Side-chain swaps in a nanobody against an AraC family regulator

The starting design is a 125-residue nanobody that sits against a mostly helical patch of its target, an AraC family transcriptional regulator from Caballeronia. The target sequence may represent just one domain.

Target: MSQSHFSRAFKNATGQPPHFCLTTERLKFAQSMLSEGTLPLIDVAARAGFQTQQHFTEVFHRYVGSTPRAFRLANARSKRR

Starting design: DVQLVESGGGLVQPGGSLRLSCAASGRTSGIVLNGWFRQAPGKEREFVVAIALLGGTKDAVSLEGRFTISRDNAKNTVYLQINSLRPEDTAVYYCASAGPGGSFDFEDESTYDYWGQGTLVTVSS

Co-folded model of the target and the binder:
């Protein structure tokens, strides 16, 4: 199955962009999911294209500077009123 | 394939402030982490502060927040703001950067792939 076919099927099923060609785009998508809701971190990782939550956490930390959990908590505080 | 050049060092008085710059050139599009380290005379090089591509920062706890990192992506330049300068802050300050692979330990020198030549900060006593 080509990447183009997988990406089209993925977008149609979830409404997410068909291609996360760059790790930064996957992580920006993850940041939006973490900011908007309570989706479990394993599901955020999977939707962002990571095979494991552990790998997602490591890559997220390296590019963002905090863990996904810490990022979510910080955003919840800034949005609370 | 990434070159880093620090500037802004010099002689300052205790209690003063100084802003260091780190200009990056070359293949900078792969850089995901920028950091500052320093080496005082007779001591090992130590971590000061880092900033990740997507915005997070980490600083050395022992420096009590006196050191602030920022980045201007349009200029490919990273800054270090040093406030409340003390004589013990006298050191050569190095900027460093890292691509997407490898360790995520921001305080570990081995995490960083590219290094500048350093800029000397001297705090008079």
């Amino acid at each position: 199955m080509s990447q183009s076919h997988f990406s089209r099927a993925f977008k149609n099923a979830t409404g997410q962009p068909p291609h996360f060609c760059l790790t930064t785009e996957r992580l920006k998508f993850a940041q939006s999911m973490l900011s908007e809701g309570t989706l479990p971190l394993i599901d955020v990782a999977a939707r962002a294209g990571f095979q494991t939550q552990q790998h997602f956490t490591e890559v997220f930390h390296r590019y963002v500077g905090s863990t996904p959990r810490a990022f979510r908590l910080a955003n919840a505080r800034s949005k609370r009123r | 394939d990434v070159q880093l050049v620090e500037s802004g060092g010099g002689l300052v008085q205790p209690g003063g402030s100084l802003r260091l710059s780190c200009a990056a050139s070359g293949r900078t599009s792969g850089i995901v982490l920028n950091g500052w380290f320093r080496q005082a005379p007779g001591k090992e090089r130590e971590f000061v502060v880092a900033i990740a591509l997507l915005g997070g920062t980490k600083d050395a706890v022992s420096l009590e927040g006196r050191f602030t990192i920022s980045r201007d992506n349009a200029k490919n330049t990273v800054y270090l703001q040093i406030n409340s300068l003390r004589p013990e802050d006298t050191a050569v300050y190095y900027c460093a950067s890292a691509g997407p692979g490898g360790s995520f330990d921001f305080e570990d020198e081995s995490t960083y792939d590219y290094w500048g030549q350093g800029t000397l900060v001297t705090v008079s006593s």

The structures and effects described here come from a computational model, so they are plausible predictions that no measurement has verified. Residues are numbered sequentially along each chain, without an antibody numbering scheme.

The binder's CDR2 loop forms backbone hydrogen bonds with target Y63 and V64, and lays L54 against those residues and target L27 and K28. From CDR1, V32 also meets target Y63. The CDR3 backbone hydrogen-bonds to target R62, while the loop's F104 and F106 rest against target H61. Each round swaps one or two binder residues in the parent, meaning the best design so far, and compares the result with it.

Q: Binder G55 in CDR2 only grazes target Y63 and V64. What happens when G55I gives it a branched, hydrophobic side chain?

A: The swap is predicted to destabilize the complex, and the parent stays. The model cannot place the variant reliably, so there are no new contacts to read. The loop may need glycine's flexibility here, or may lack room for isoleucine.

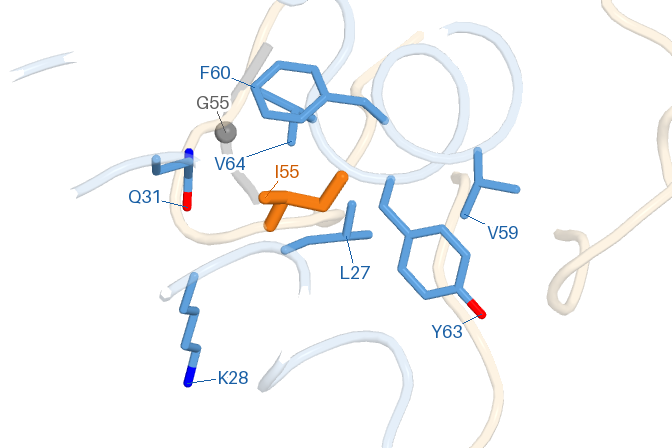
G55I is shown with the old residue in gray, the new one in orange, and target residues, including Y63 and V64, in blue. The close-ups each come from a single predicted structure, whose polar contacts are dashed; the text follows the consensus of the predictions, so the two can differ.

Q: Binder F104 lies against target E58 and H61, and T111, also in CDR3, brushes target R62. How does F104L/T111S fare?

A: It is about level with the parent by the score and is not kept. L104 retains both neighbors and adds R62, while S111 stays at the fringe. Both swaps preserve the general chemistry of the side chain, which may be why little changes.

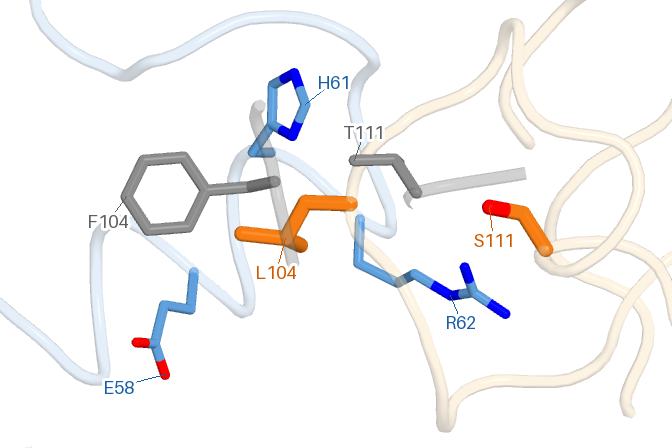
F104L/T111S is shown with target E58, H61 and R62.

Q: In CDR2, A52 touches target V64, and L54 nestles among target L27, K28, Y63 and V64. What does A52P/L54D do?

A: The pair is expected to reduce affinity and is dropped. No dependable pose emerges. Proline could strain the loop, and aspartate brings a charge into largely nonpolar surroundings, but this round cannot separate the two effects.

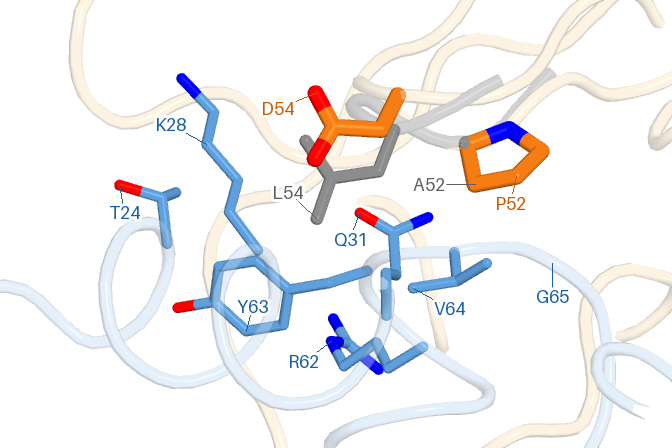
A52P/L54D appears with target residues including K28, Y63 and V64.

Q: Binder L53 makes a backbone hydrogen bond to the backbone of target Y63. Does L53I make a difference?

A: Predicted affinity is essentially unchanged, so leucine stays. I53 keeps the bond and also leans against Y63, to no evident benefit. A link made through the backbone can probably accommodate either of these similar side chains.

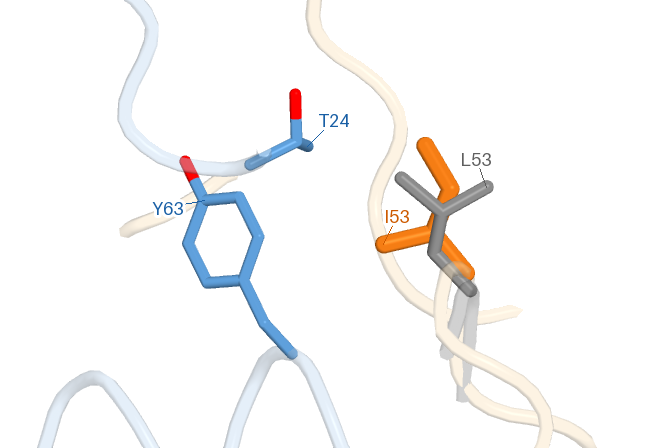
L53I is shown beside target T24 and Y63.

Q: The backbone of binder S103, in CDR3, hydrogen-bonds to target R62. What comes of adding a methyl group with S103T?

A: By the model, the variant is about as likely to bind as the parent, which is retained. T103 makes the same backbone bond, and the extra methyl appears to find nothing on the target to engage.

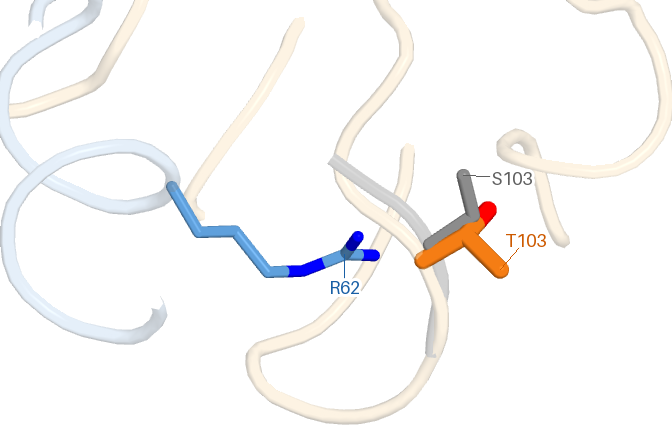
S103T is shown with target R62.

Q: Binder G101 also holds target R62 through its backbone. What is the effect of G101L?

A: The predicted stability of the complex hardly moves, and the swap is not carried forward. L101 preserves the hydrogen bond and adds no packing, which suggests that its side chain stays clear of the target in this parent.

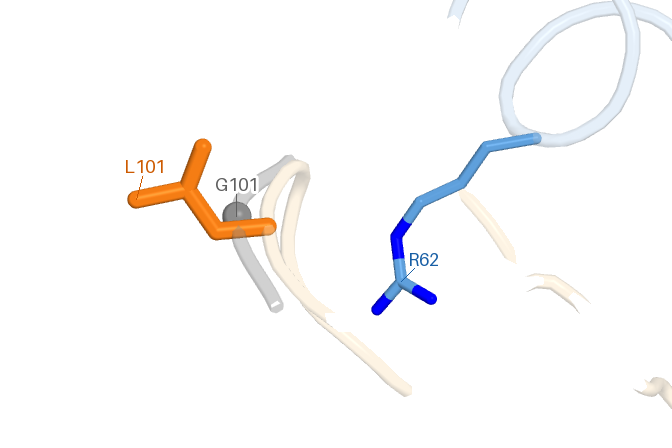
G101L is drawn next to target R62.

Q: Binder V32 and P100 both rest on target Y63, and the P100 backbone bonds to target R62. How does V32Y/P100Y compare?

A: This variant is less likely to bind, by the model, and is set aside. Its position on the target is uncertain. Two added rings might crowd Y63, or losing proline might loosen CDR3, and neither swap can be blamed alone.

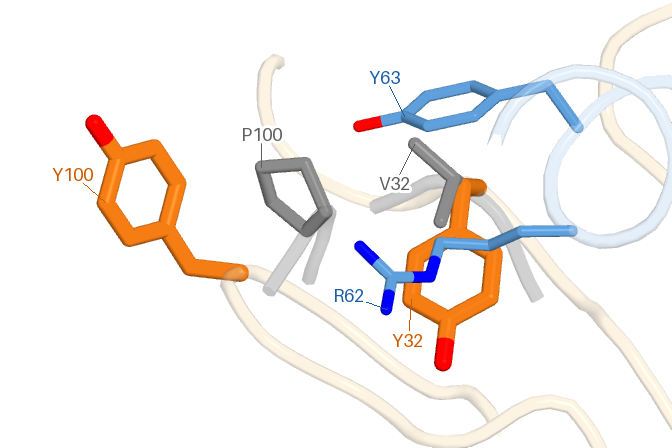
V32Y/P100Y is shown with target R62 and Y63.

Q: Binder L54 contacts the positively charged target K28 as well as L27, Y63 and V64. What follows when L54E puts a negative charge there?

A: Affinity is expected to fall, so the parent stands. The model settles on no clear arrangement for the variant. Leucine probably uses the hydrocarbon stem of K28 as part of a nonpolar surface, and any attraction to the lysine's tip seems insufficient to pay for burying glutamate.

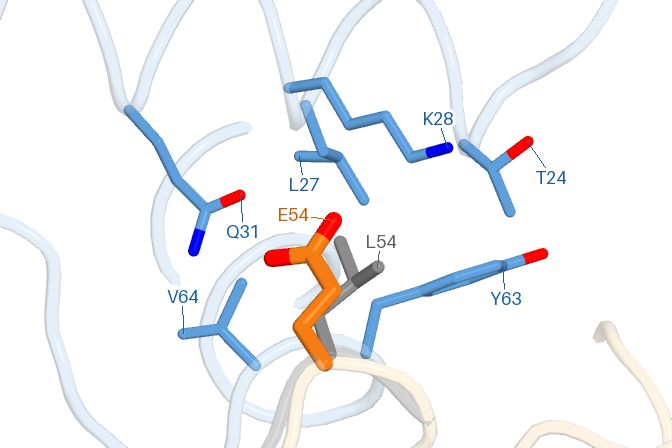
L54E appears among target T24, L27, K28, Q31, Y63 and V64.

Q: In CDR3, F106 lies against target H61 and G65. What does the smaller, more polar ring of F106H do?

A: The score barely distinguishes it from the parent, and phenylalanine remains. H106 still meets G65 but loses H61, so that particular contact appears to contribute little.

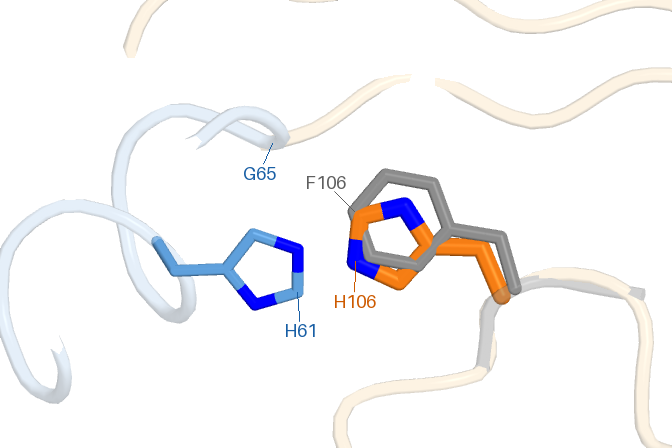
F106H is shown with target H61 and G65.

Q: Binder F104 sets its ring against target E58 and H61. What happens when F104A trims it to a methyl group?

A: The swap is predicted to stabilize the complex, and this variant becomes the parent. A104 touches H61 and R62 and no longer reaches E58. Leucine also gained R62 without an advantage, so that contact alone is an unlikely explanation. Removing hydrophobic bulk from beside the charged E58 may let the loop settle more comfortably.

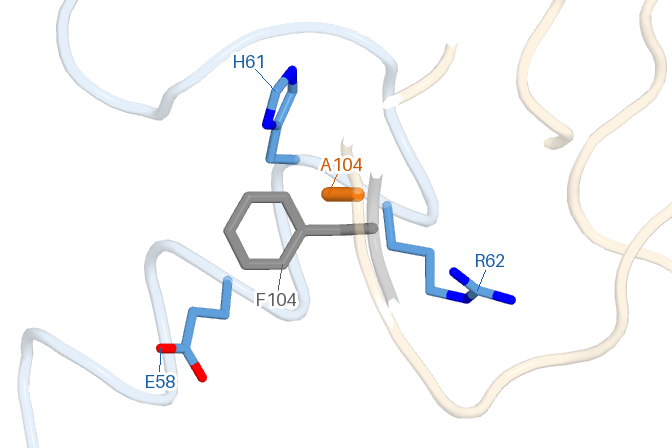
F104A is drawn with target E58, H61 and R62.

Q: With A104 in place, binder S103 still bonds to target R62 through its backbone. How does S103E fare near that arginine?

A: No real change in affinity is expected, and serine is kept. E103 makes the same backbone bond with no salt bridge. As with threonine, the side chain seems to matter little here.

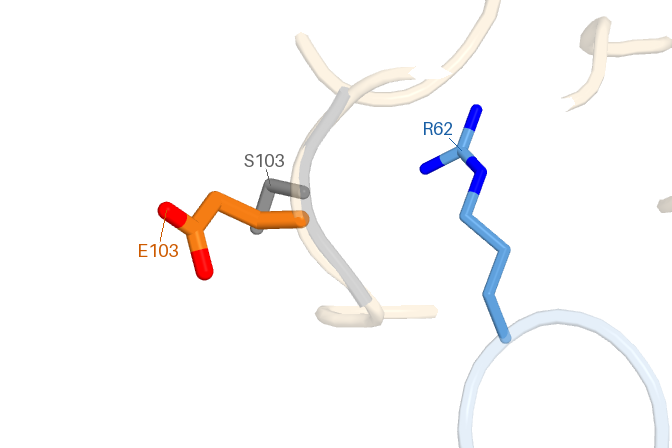
S103E is shown beside target R62.

Q: Binder L33 in CDR1 has no lasting contact with the target, while L54 now touches target L27, Y63 and V64 and bonds to the Y63 backbone. What does L33A/L54P do?

A: It is far inferior by the score and is discarded. The model finds no trustworthy pose. Proline lacks an amide hydrogen and restricts the backbone, so it could disrupt the link to Y63. L33A might also disturb the nanobody's own packing.

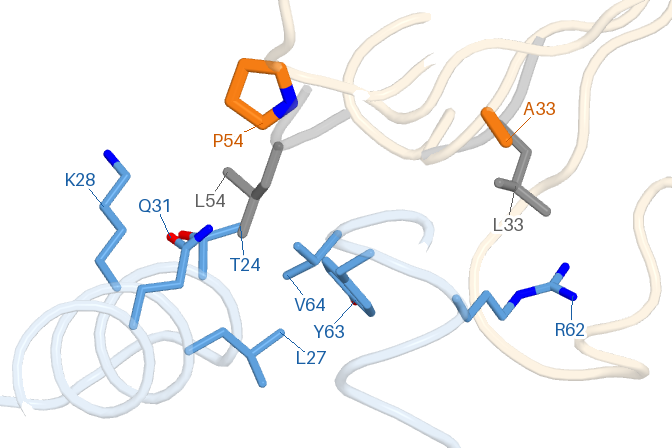
L33A/L54P appears with target residues including L27, Y63 and V64.

Q: Binder A98 in CDR3 makes only glancing contact with target R62. What results from enlarging it with A98V?

A: By the model, binding becomes less likely, and alanine stays. The variant cannot be placed with confidence, so contacts offer no explanation. One possibility is that valine's branches alter the shape of CDR3.

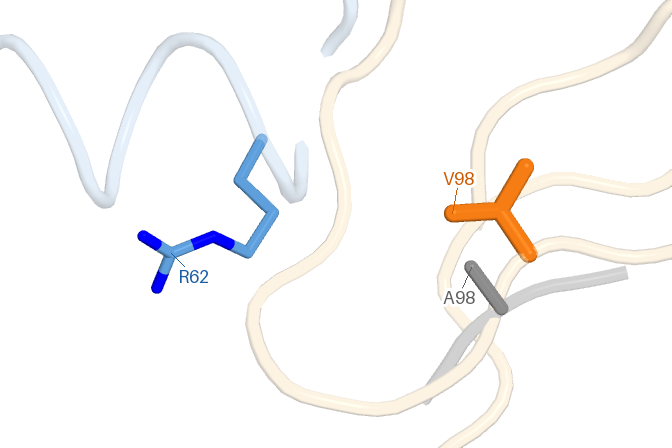
A98V is shown with target R62.

Q: Binder A52 touches just V64 on the target. What happens when A52Y puts a large aromatic side chain there?

A: The swap is expected to enhance affinity greatly, and it joins F104A in the parent. Y52 spreads across target R62, Y63, V64 and G65, probably covering surface that alanine cannot reach.

The surrounding interface adjusts too. Binder L53 gains contact with target F20, and L54 reaches target T24 and makes a backbone hydrogen bond to target Q31. Backbone bonds from binder L53, G56 and G99 to target Y63, V64 and R62, respectively, are lost. The new contacts apparently outweigh these losses.

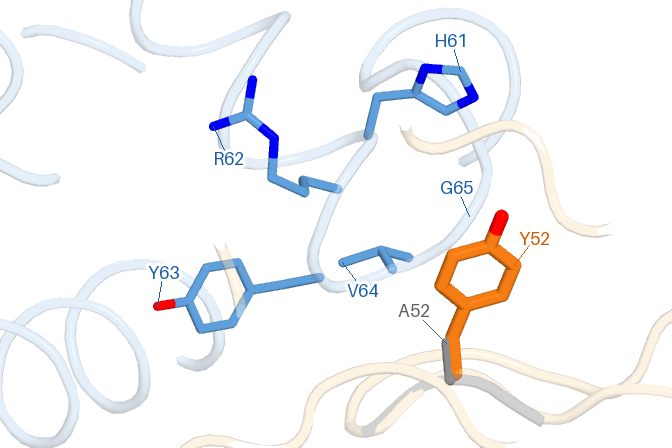
A52Y is drawn along target H61, R62, Y63, V64 and G65.

Q: Binder Y52 spans target R62 through G65, and the backbone of G102 in CDR3 bonds to R62. How does Y52W/G102H compare?

A: The pair is superior by the score, and both swaps enter the parent. W52 covers Y63, V64 and G65, while H102 lies against R62 and hydrogen-bonds to its backbone. Binder L53 loses target F20, L54 loses target V64, and binder K58 gives up a hydrogen bond to the G65 backbone. Histidine may take over the R62 packing that position 52 leaves, but the credit cannot be divided between the swaps.

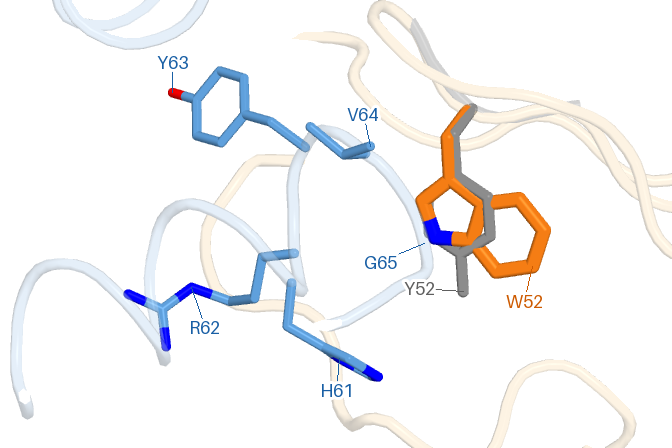
Y52W is shown with target H61 through G65.

Q: Binder L54 now sits among target T24, L27, K28 and Y63, with backbone bonds to Q31 and Y63. What does its isomer do in L54I?

A: This swap is predicted to destabilize the complex severely, so leucine stays. I54 keeps all those interactions and even adds target V64, so the contacts do not explain the result. Branching closer to the backbone may impose strain or a poorer fit.

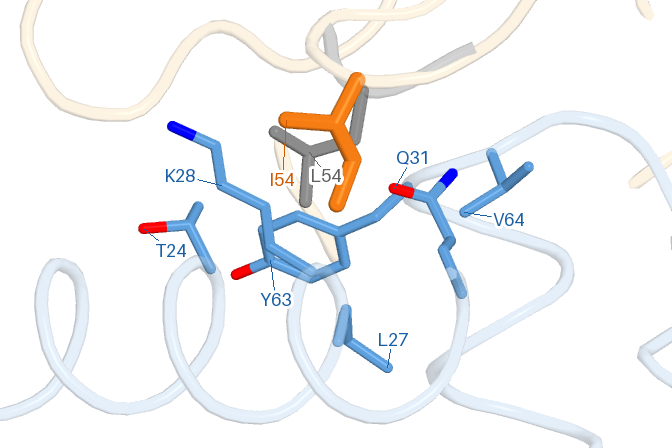
L54I appears among target T24, L27, K28, Q31, Y63 and V64.

Q: With binder L54 in that same niche of target T24, L27, K28 and Y63, what does L54D do on its own?

A: Expected affinity drops sharply, and the parent is unchanged. No reliable pose is found. Together with the glutamate result, this suggests that the niche disfavors an acidic side chain despite the nearby lysine.

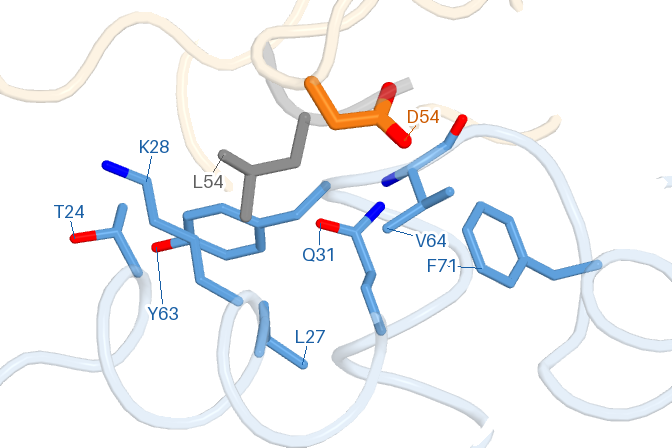
L54D is shown with target residues including T24, L27, K28 and Y63.

Q: In the current parent, binder G101 only skims target R62. What is the effect of G101I?

A: The variant is inferior by the score and is not kept. I101 makes no consistent target contact, although binder V32 and P100 gain target F20 and L54 regains target V64. These contacts do not account for the decline. Since leucine was tolerated earlier, the cause may be isoleucine's branching near the backbone, or a changed loop environment now that H102 is next door.

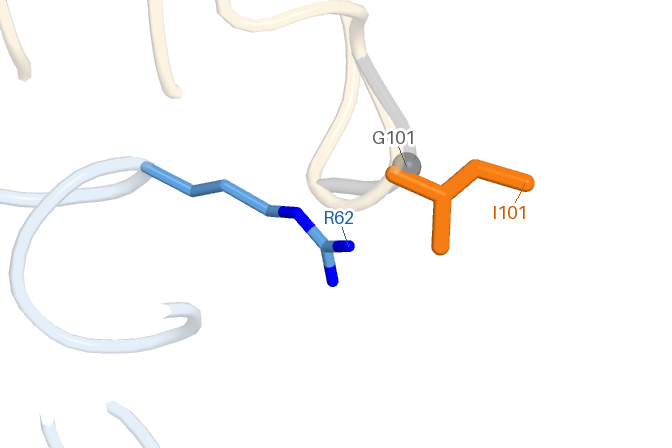
G101I is drawn with target R62.

Q: Binder L54 contacts target T24, L27, K28 and Y63, while G55 lightly touches Y63 and V64. How does L54V/G55F fare?

A: By the model it is far less likely to bind, and the parent holds. The nanobody adopts a different pose, with V54 against target R62 and F55 against Y63. A shorter side chain at 54, added bulk at 55, or both may dislodge CDR2 from its niche.

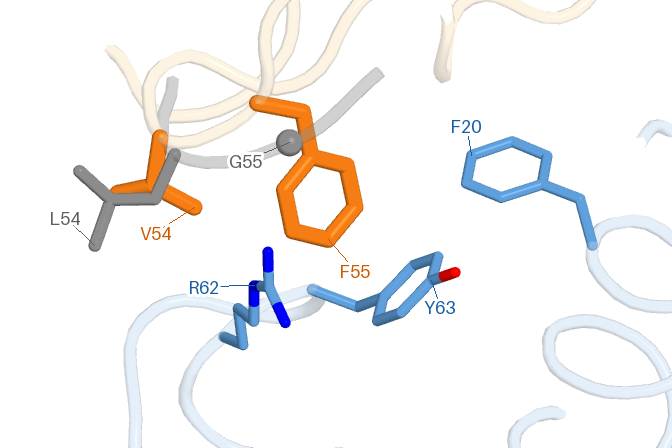
L54V/G55F is shown with target F20, R62 and Y63.

The best design overall carries A52W/G102H/F104A. It is far superior to the starting design by the score, and its interface is predicted with confidence.

Final design: DVQLVESGGGLVQPGGSLRLSCAASGRTSGIVLNGWFRQAPGKEREFVVAIWLLGGTKDAVSLEGRFTISRDNAKNTVYLQINSLRPEDTAVYYCASAGPGHSADFEDESTYDYWGQGTLVTVSS

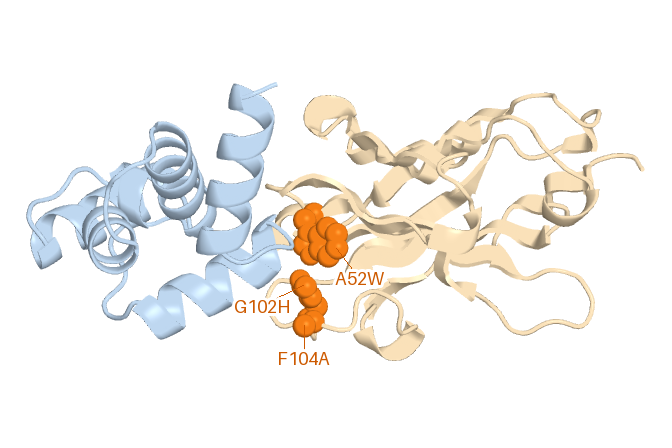
The whole final complex is shown with the target in pale blue, the binder in pale orange, and the side chains that differ from the start as orange spheres.

The predictions favor a binder that surrounds target Y63 with nonpolar side chains, here V32, W52, L54 and P100. Position 54 does best with leucine, which fits among target T24, L27, K28 and Y63 while its backbone bonds to Q31 and Y63. Position 52 favors a large aromatic ring across target Y63 to G65, with tyrosine giving the clearest gain from a single swap. In CDR3, the model prefers a small residue at 104 and, alongside W52, a histidine at 102 that engages target R62. The swaps tried at binder positions 53, 103, 106 and 111 make little predicted difference.

The predictions argue against an acidic residue at binder position 54, and even against isoleucine there. They also disfavor isoleucine at 55 or 101 and valine at 98, where the original small residues do better. Proline at 52 or 54 and tyrosines at 32 and 100 deserve caution, although that evidence comes only from paired swaps.